Biochemist: Here are the two sequences.

The target, a TetR/AcrR family repressor of the nem operon from Methylohalomonas lacus, or possibly one domain of it: MTAGRPNSYEIERVIDQATQVFWRQGYQATSIADLLDATQLSRSSLYQAFSNKENLFSRCLQNYCDDLAAQLRQQLADAETGRAFIETTFMQVARGADDPQLRLGCLAMNTAIELGHEDTALAQQAHAGLQQFADIFTAAIRRGQSEQVIAATLDADALGYYLVSGMCGLRTLLKCGAGRSRAEGVARQVLAALD

The starting binder, a nanobody: QVKLEESGGGLVQAGGSLRLSCAASGRTSFIKRAGWFRQTPGKERELVAAIDMESGSTHYADSVKGRFTISRDNAKSTVYLQMNSLKPEDTAVYYCAARLLLKYHYYWGPGTQVTVSS

A model of the two together, with the target as the first chain:
């Protein structure tokens, strides 16, 4: 039996597979056995590459946050206005109320809820991910102010955080089984803050 | 969703060259990574080359390093595999694969046959 050092592609594949497991099950409920089954690694290969479950999760969380931020930035770049970006982001989530994948929530928000009362590095990392999303919403609001579709008097930093809070609340209601009509109503009330 | 379609396969003599293309359609601006895999009958599909669509960083299997080059054209949503110094061992079905942002499975093309005669 020869064991080779995992190449960068294999590490990325394993992180992708583990992210799906952690996203579905949460950090604490996911066992090493679950991760071995999903990634098809031996126990020794997993520990060689990542050292422990916490480090693997930290890599998964960072990969998720980077992916979501990249997706949001691309959507903002493609949007007609900063306001349209924010509206589309919220309404797409609300309209996906019947999609089981969307009901998994946001990994960063889920982690903050699961681990937030514990003063851990993972909780701090989740908070940093949420801040990254808030910064993108703030940029979208400032763009909407320059485009004169969002009032220049509104506090863009405070609203950026508010939108993250609103998105977290919306995704939590979806996880609890809120239907599409109710989710859309909530999204519209959150978006009213831009008026 | 993304749809992938390979082209450029065929029959070539050992030592020759082929260029494979993979055209993507659909949500192509959200592709994070793309790559080429190959499979011979009775064996598992193996990675040949991969590219990160944003950074351009590449990875190659040891068996093709120095002979194959992966590249991208983001404007055309297309990924290429330039295969030089082909050997009979390179004979396989070549599959284009892509991973989208926030997706944790690969999308695959139908594959294109490459046959290298001695």
């Amino acid at each position: 039996m020869t064991a080779g050092r995992p190449n960068s592609y294999e590490i990325e594949r394993v992180i992708d597979q583990a992210t799906q497991v952690f996203w579905r099950q949460g950090y604490q409920a996911t066992s090493i056995a679950d991760l071995l089954d999903a990634t098809q690694l031996s126990r020794s290969s997993l520990y060689q590459a990542f050292s422990n479950k916490e480090n693997l999760f930290s890599r998964c969380l960072q990969n998720y946050c980077d992916d979501l931020a990249a997706q949001l930035r691309q959507q903002l770049a493609d949007a007609e206005t900063g306001r349209a970006f924010i509206e589309t982001t919220f309404m797409q989530v609300a309209r996906g109320a019947d999609d089981p994948q969307l009901r998994l929530g946001c990994l960063a928000m889920n982690t903050a809820i699961e681990l937030g009362h514990e003063d851990t590095a993972l909780a701090q990392q989740a908070h940093a991910g949420l801040q990254q999303f808030a910064d993108i919403f703030t940029a979208a609001i400032r763009r909407g102010q320059s485009e004169q579709v969002i009032a220049a008097t509104l506090d863009a930093d405070a609203l950026g955080y508010y939108l993250v809070s609103g998105m977290c609340g919306l995704r939590t209601l979806l996880k609890c089984g809120a239907g599409r009509s109710r989710a859309e109503g909530v999204a519209r009330q959150v978006l009213a803050a831009l008026d | 969703q993304v749809k992938l379609e390979e082209s450029g396969g065929g029959l070539v003599q050992a030592g020759g060259s082929l260029r494979l293309s993979c055209a993507a359609s659909g949500r192509t601006s959200f592709i994070k990574r793309a790559g080429w895999f190959r499979q011979t009958p009775g064996k598992e599909r193996e990675l040949v080359a991969a590219i990160d669509m944003e950074s351009g960083s590449t990875h190659y299997a040891d068996s093709v390093k120095g002979r194959f080059t992966i590249s991208r054209d983001n404007a055309k949503s297309t990924v290429y595999l330039q295969m030089n110094s082909l050997k009979p061992e390179d004979t396989a079905v070549y599959y284009c694969a892509a991973r989208l942002l926030l997706k944790y499975h690969y999308y695959w093309g139908p594959g294109t046959q490459v046959t290298v005669s001695s």

Which site are we discussing?

Structural biologist: A helical surface of the target, made of Ser8, Tyr9, Glu12, Arg13, Asp16, Gln20, Trp23, Arg24, Asn63, Tyr64, Asp67, Leu68, Ala70, Gln71, Gln74, Gln75, Gln101 and Leu104. All structures and binding effects here are computed, not measured. Numbering is sequential along each chain, and every swap is in the nanobody. Each mutant is compared with the parent sequence, meaning the best design so far.

Biochemist: Take Ser29→Leu in CDR1 with Arg99→Lys + Tyr104→Phe in CDR3. The starting nanobody has no reliable pose, so these residues have no known partners. Assuming this mutant were built, would it beat the parent at binding?

Structural biologist: Probably not; it is predicted to fall short. It has no reliable pose either, so contacts cannot explain why.

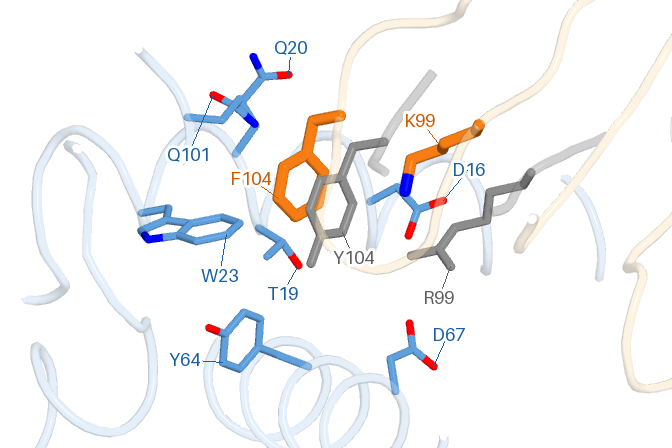
Tyr104→Phe + Arg99→Lys near target Asp16, Trp23 and Asp67, with old side chains gray, new ones orange and target residues blue. In every panel, a dashed line is a polar contact in that particular model; the discussion ignores those that don't recur across predictions.

Biochemist: If Arg99→Lys alone were made, would you call the result a stronger or weaker binder?

Structural biologist: Much stronger, by prediction, and it becomes the parent sequence. A clear pose appears, with Lys99 lying against target Glu12 and forming salt bridges to Glu12 and Asp16. Arginine is positive too, so charge alone is no explanation; perhaps lysine's slimmer tip fits better.

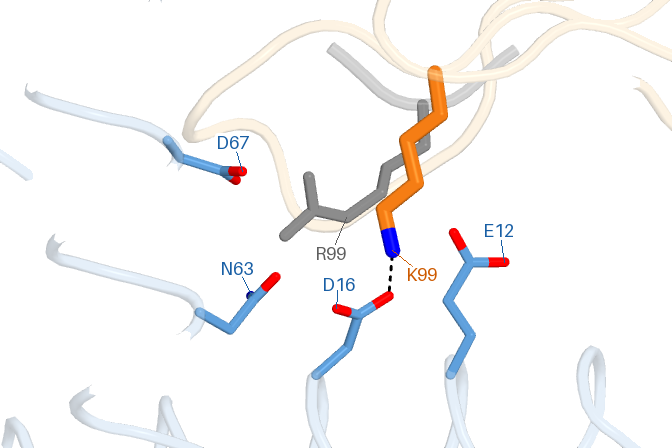
Arg99→Lys with target Glu12 and Asp16.

Biochemist: In CDR3, Leu102 rests against target Tyr64, Asp67 and Leu68, with a backbone hydrogen bond to Asp67. Say what Leu102→Ser does to the interaction.

Structural biologist: It loosens the predicted interaction greatly, and the pose becomes uncertain. Small, polar serine presumably cannot cover the hydrophobic surface of Tyr64 and Leu68.

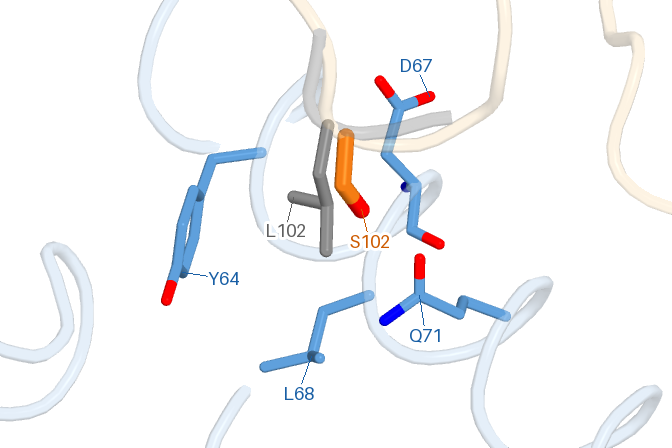
Leu102→Ser overlaid on the parent pose, with target Tyr64, Asp67 and Leu68.

Biochemist: Beside Leu102, the binder's Leu101 touches target Asp67, Ala70 and Gln71, while its Tyr104 touches Asp16, Thr19, Gln20 and Trp23. Would Leu101→Met + Leu102→Ile + Tyr104→Trp outdo the parent?

Structural biologist: Probably not; it is predicted to fall far short, with no dependable pose. All three stay hydrophobic, so shape or size may matter, but I cannot single out one swap.

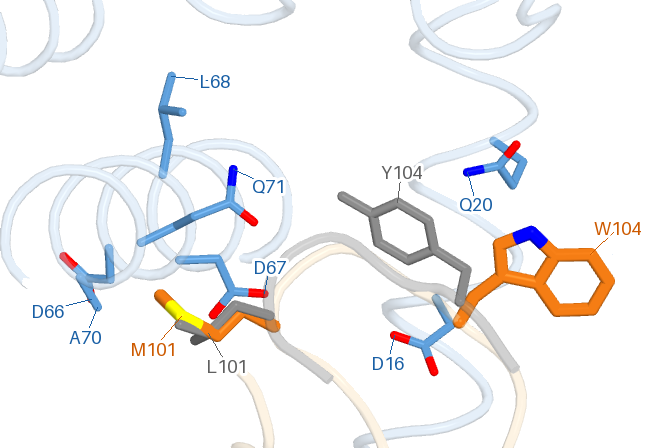
Tyr104→Trp + Leu101→Met overlaid on the parent pose, with target Gln20, Asp67 and Gln71.

Biochemist: Lys99→His + Leu101→His + Leu102→Val changes the residue bridging target Glu12 and Asp16 and the leucines around target Asp67. Stronger or weaker?

Structural biologist: Much weaker in the prediction, and no pose is convincing. Histidine is mostly uncharged and valine is shorter than leucine, so lost salt bridges and lost packing could each contribute.

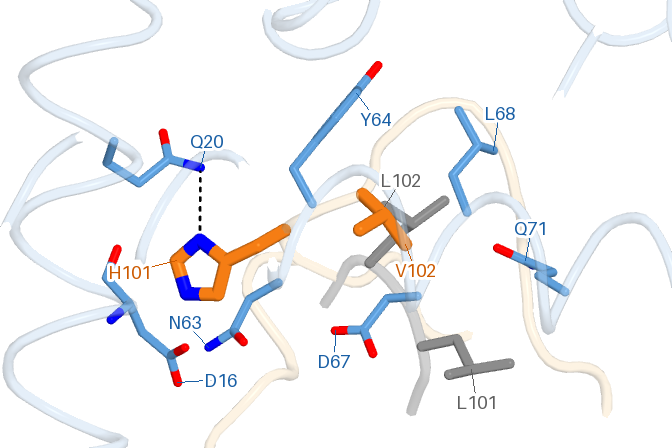
Leu102→Val + Leu101→His with target Tyr64, Asp67, Leu68 and Gln71.

Biochemist: What does Tyr104→Thr do, given that the ring lies against target Asp16, Thr19, Gln20 and Trp23?

Structural biologist: It sharply loosens the modelled interaction and leaves the pose unresolved. Threonine keeps a hydroxyl but lacks the ring, which suggests that the broad aromatic surface is what counts.

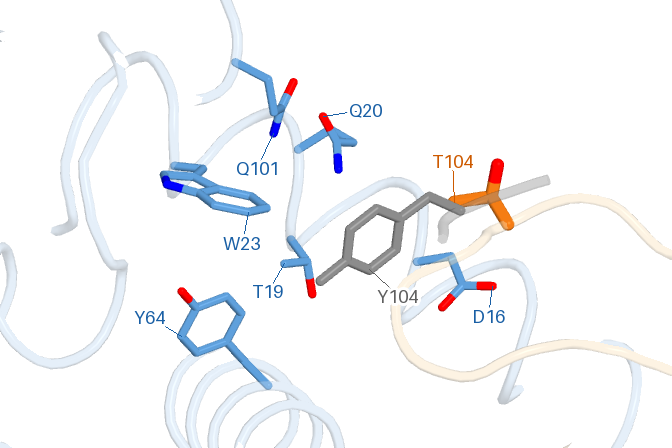
Tyr104→Thr with target Asp16, Thr19, Gln20 and Trp23.

Biochemist: Lys32 in CDR1 hydrogen-bonds to target Asn63 and sits against Asp67 in a salt bridge. Would a Lys32→Ile mutant bind better than the parent?

Structural biologist: Probably not; the prediction puts it far behind, without a trustworthy pose. Isoleucine offers neither charge nor a side-chain hydrogen-bond donor, which likely leaves those polar partners unsatisfied.

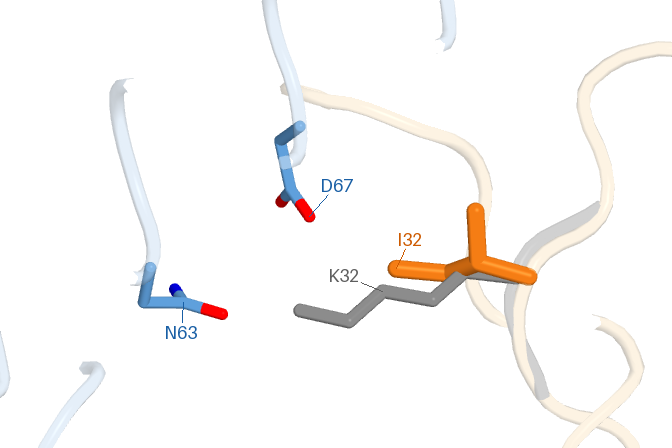
Lys32→Ile overlaid on the parent pose, with target Asn63 and Asp67.

Biochemist: Its neighbor Arg33 has a salt bridge to target Glu12. If Arg33→Lys were made, would the binder be stronger or weaker?

Structural biologist: Much weaker, as computed. The pose shifts, yet Lys33 keeps the bridge to Glu12, so the contacts don't explain the drop. Evidently arginine and lysine are not interchangeable here.

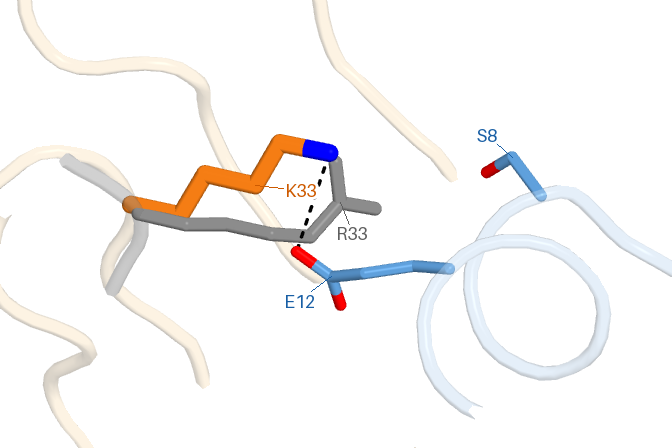
Arg33→Lys with target Ser8 and Glu12.

Biochemist: Ser29 touches target Gln74, Lys99 pairs with Glu12 and Asp16, and Leu101 meets Asp67, Ala70 and Gln71. Say what Ser29→Asn + Lys99→Tyr + Leu101→Met does.

Structural biologist: It loosens the predicted interaction severely, and no firm pose remains. Losing the charge at 99 is a plausible cause, though the other swaps may share the blame.

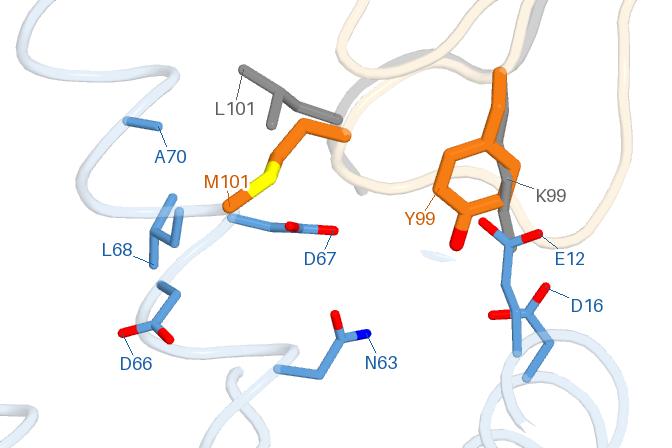
Leu101→Met + Lys99→Tyr overlaid on the parent pose, with target Glu12, Asp16 and Asp67.

Biochemist: Assuming Lys99→Asp were built, changing only that partner of target Glu12 and Asp16, would it beat the parent?

Structural biologist: Probably not; expect it to fall far short, again with no credible pose. A carboxylate facing that acidic pair would likely be repelled.

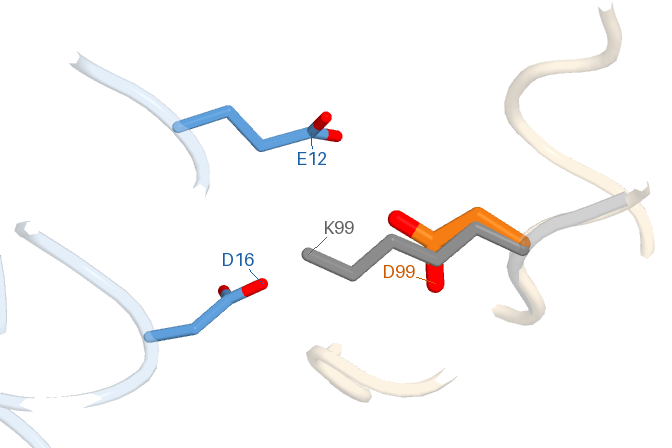
Lys99→Asp overlaid on the parent pose, with target Glu12 and Asp16.

Biochemist: Asp52 in CDR2 has no consistent contact with the target. Would you call Asp52→Tyr stronger or weaker?

Structural biologist: Stronger, by prediction, and it becomes the parent sequence. Tyr52 lies against target Tyr9, Glu12, Arg13 and Asp16, hydrogen-bonding to Asp16 and the Arg13 backbone. The pose shifts: the binder's Lys32 gains a salt bridge to Asp16, its Arg33 loses the one to Glu12, and its Arg33 and Ala50 replace Phe37 and Leu47 against Tyr9. The gain probably comes from filling unused space while removing a negative charge near an acidic patch.

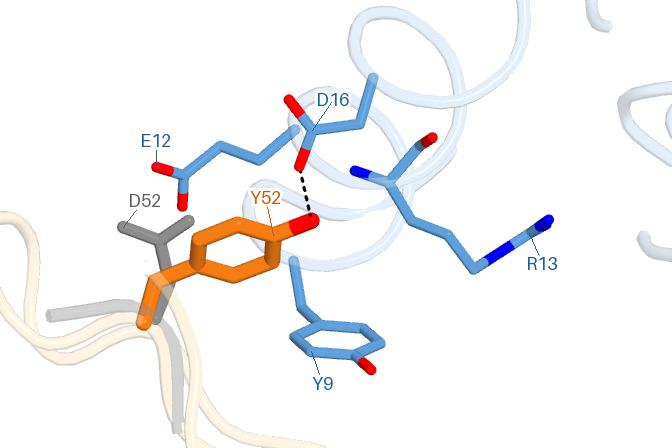
Asp52→Tyr with target Tyr9, Glu12, Arg13 and Asp16, the old binder overlaid on the new pose.

Biochemist: Arg27 in CDR1 grazes target Gln75 and Gln92, Tyr52 has the contacts you just gave, and Leu101 still meets Asp67, Ala70 and Gln71. What does Arg27→Lys + Tyr52→Phe + Leu101→Gly do?

Structural biologist: It greatly loosens the modelled interaction. Lys27 makes no lasting contact, and Gly101 has only a backbone hydrogen bond to target Gln71. Phe52 still touches Tyr9, Glu12 and Arg13 but loses the hydrogen bonds. The missing hydroxyl and the missing leucine side chain are both suspects.

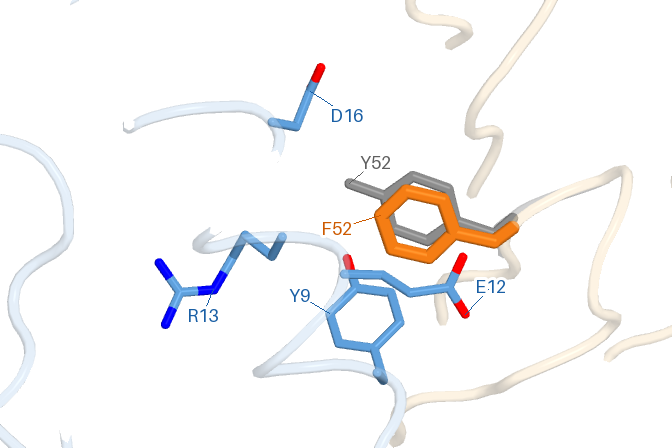
Tyr52→Phe with target Tyr9, Glu12, Arg13 and Asp16.

Biochemist: Ser57 in CDR2 sits against target Ser8 and Tyr9 and hydrogen-bonds to Glu12. Would Ser57→Ile improve on the parent?

Structural biologist: Probably not; it is predicted to fall short. Ile57 holds no stable contact, and the pose shifts. Target Tyr9 trades the binder's Ala50 and Tyr52 for Phe37 and Leu47, and Lys32 loses its bridge to Asp16, though Tyr52 gains a hydrogen bond to Glu12. This spot seems to suit a small polar residue.

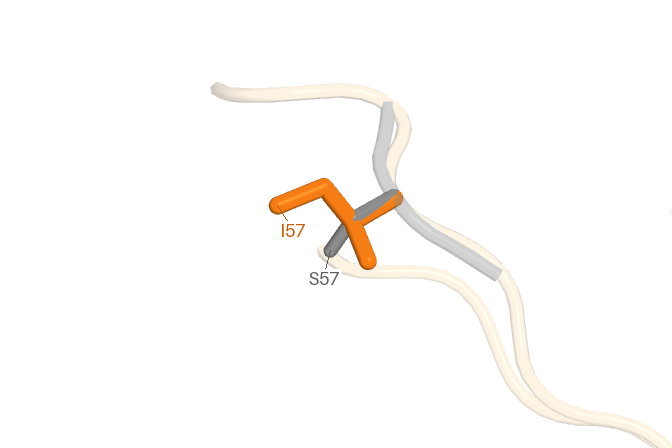
Ser57→Ile, with the old binder overlaid on the new pose.

Biochemist: If Tyr52→Ile were made, replacing the ring that spans target Tyr9, Glu12, Arg13 and Asp16, is the result stronger or weaker?

Structural biologist: Much weaker, in the model. Ile52 only brushes Glu12, and the pose moves. The binder's Arg33 regains Glu12 and its Leu47 regains Tyr9, but Lys32 loses its bridge to Asp16, Ser55 its hydrogen bond to Glu12, and Ser57 its packing against Tyr9. The tyrosine apparently supports its neighbors' contacts too.

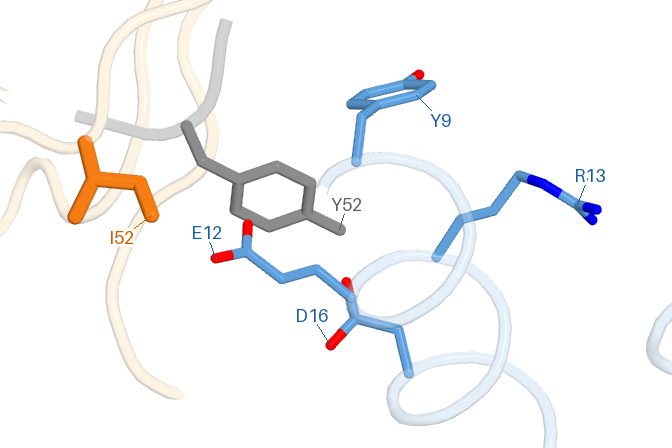
Tyr52→Ile with target Tyr9, Glu12, Arg13 and Asp16.

Biochemist: Say what Tyr52→Leu does at that same spot.

Structural biologist: It loosens the predicted interaction, though less than isoleucine. Leu52 touches only target Ser8. The same neighboring contacts are lost, while Lys32 and Arg33 engage Glu12 and Leu47 meets Tyr9. Hydrophobic bulk alone seems a poor substitute for a ring tipped with a hydroxyl.

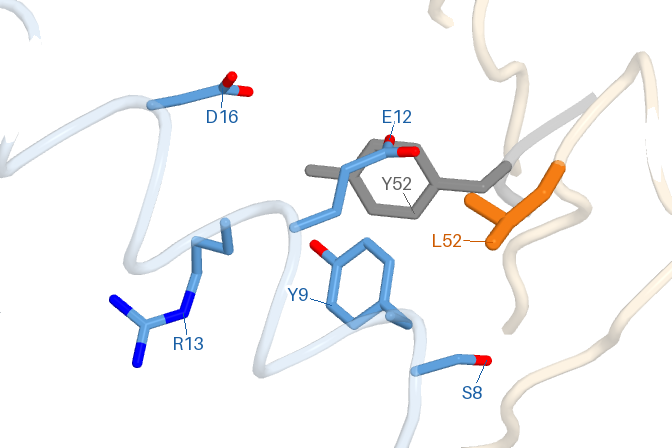
Tyr52→Leu with target Ser8, Tyr9, Glu12, Arg13 and Asp16.

Biochemist: Phe30 in CDR1 lies against target Gln71, Gln74 and Gln75, and Leu101 against Asp67, Ala70 and Gln71. Tyr104 now only skims the target's Gln20 and Gln101. Assuming Phe30→Leu + Leu101→Arg + Tyr104→Phe were built, would it beat the parent?

Structural biologist: Most likely, yes; predicted binding improves, and this becomes the parent sequence. Arg101 touches target Asp67 and Ala70 and forms a salt bridge with Asp67. Phe104 nestles against the target's Gln20, Trp23, Gln101 and Leu104. Leu30 keeps only Gln71, and Tyr52 stops packing against Asp16. The new charge pair and fuller ring packing could each help, but no mutant separates them.

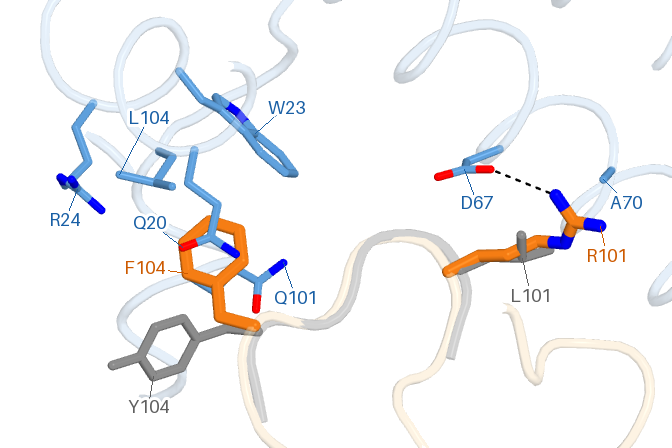
Tyr104→Phe + Leu101→Arg with target Gln20, Trp23, Asp67, Ala70 and Leu104.

Biochemist: Ser29 still touches target Gln74. Would you call Ser29→Leu alone stronger or weaker?

Structural biologist: Neither; predicted binding is comparable, so the parent stays. Leu29 touches the same Gln74, and its extra bulk appears to find nothing more to grip.

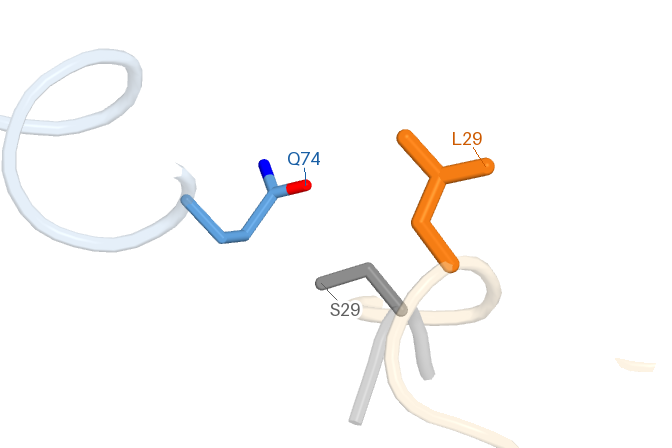
Ser29→Leu with target Gln74.

Biochemist: Which design comes out best overall?

Structural biologist: The one carrying Phe30→Leu + Asp52→Tyr + Arg99→Lys + Leu101→Arg + Tyr104→Phe. It has a well-defined modelled interface and is predicted to bind far better than the start.

Its sequence: QVKLEESGGGLVQAGGSLRLSCAASGRTSLIKRAGWFRQTPGKERELVAAIYMESGSTHYADSVKGRFTISRDNAKSTVYLQMNSLKPEDTAVYYCAAKLRLKFHYYWGPGTQVTVSS

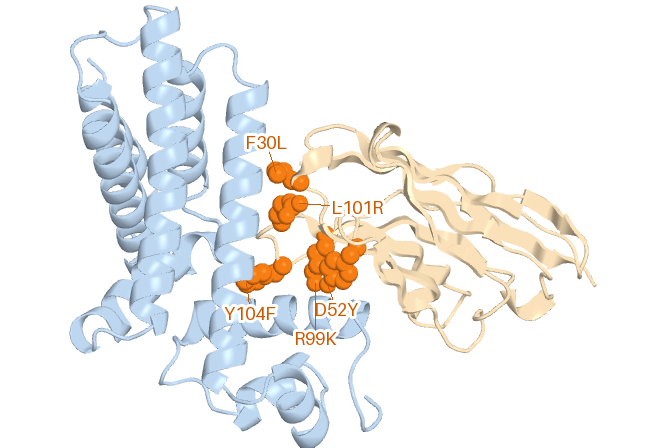
The final complex, target pale blue and binder pale orange, with side chains that differ from the start as orange spheres.

Biochemist: So what does this target want from a binder?

Structural biologist: The predictions favor positive charge toward its acidic residues. The binder's Lys32 bridges target Asp16 and Asp67, Arg33 bridges Asp16, and Arg101 bridges Asp67, though Arg101 is never tested alone. Lysine is favored at 99, where it first yields a clear pose, although it is not among the final contacts.

In CDR2 they favor tyrosine at 52, packing along target Tyr9, Glu12 and Arg13 and making hydrogen bonds, with serines at 55 and 57 bonding to Glu12. In CDR3 they favor leucine at 102, against target Trp23, Tyr64 and Leu68, and an aromatic ring at 104 beside Trp23. Position 29 accepts serine or leucine.

They argue against an acid at 99, aliphatic replacements at 32, 52 or 57, and small polar residues at 102 or 104. They also warn against treating similar side chains as equivalent, since the predictions favor lysine over arginine at 99 but arginine over lysine at 33.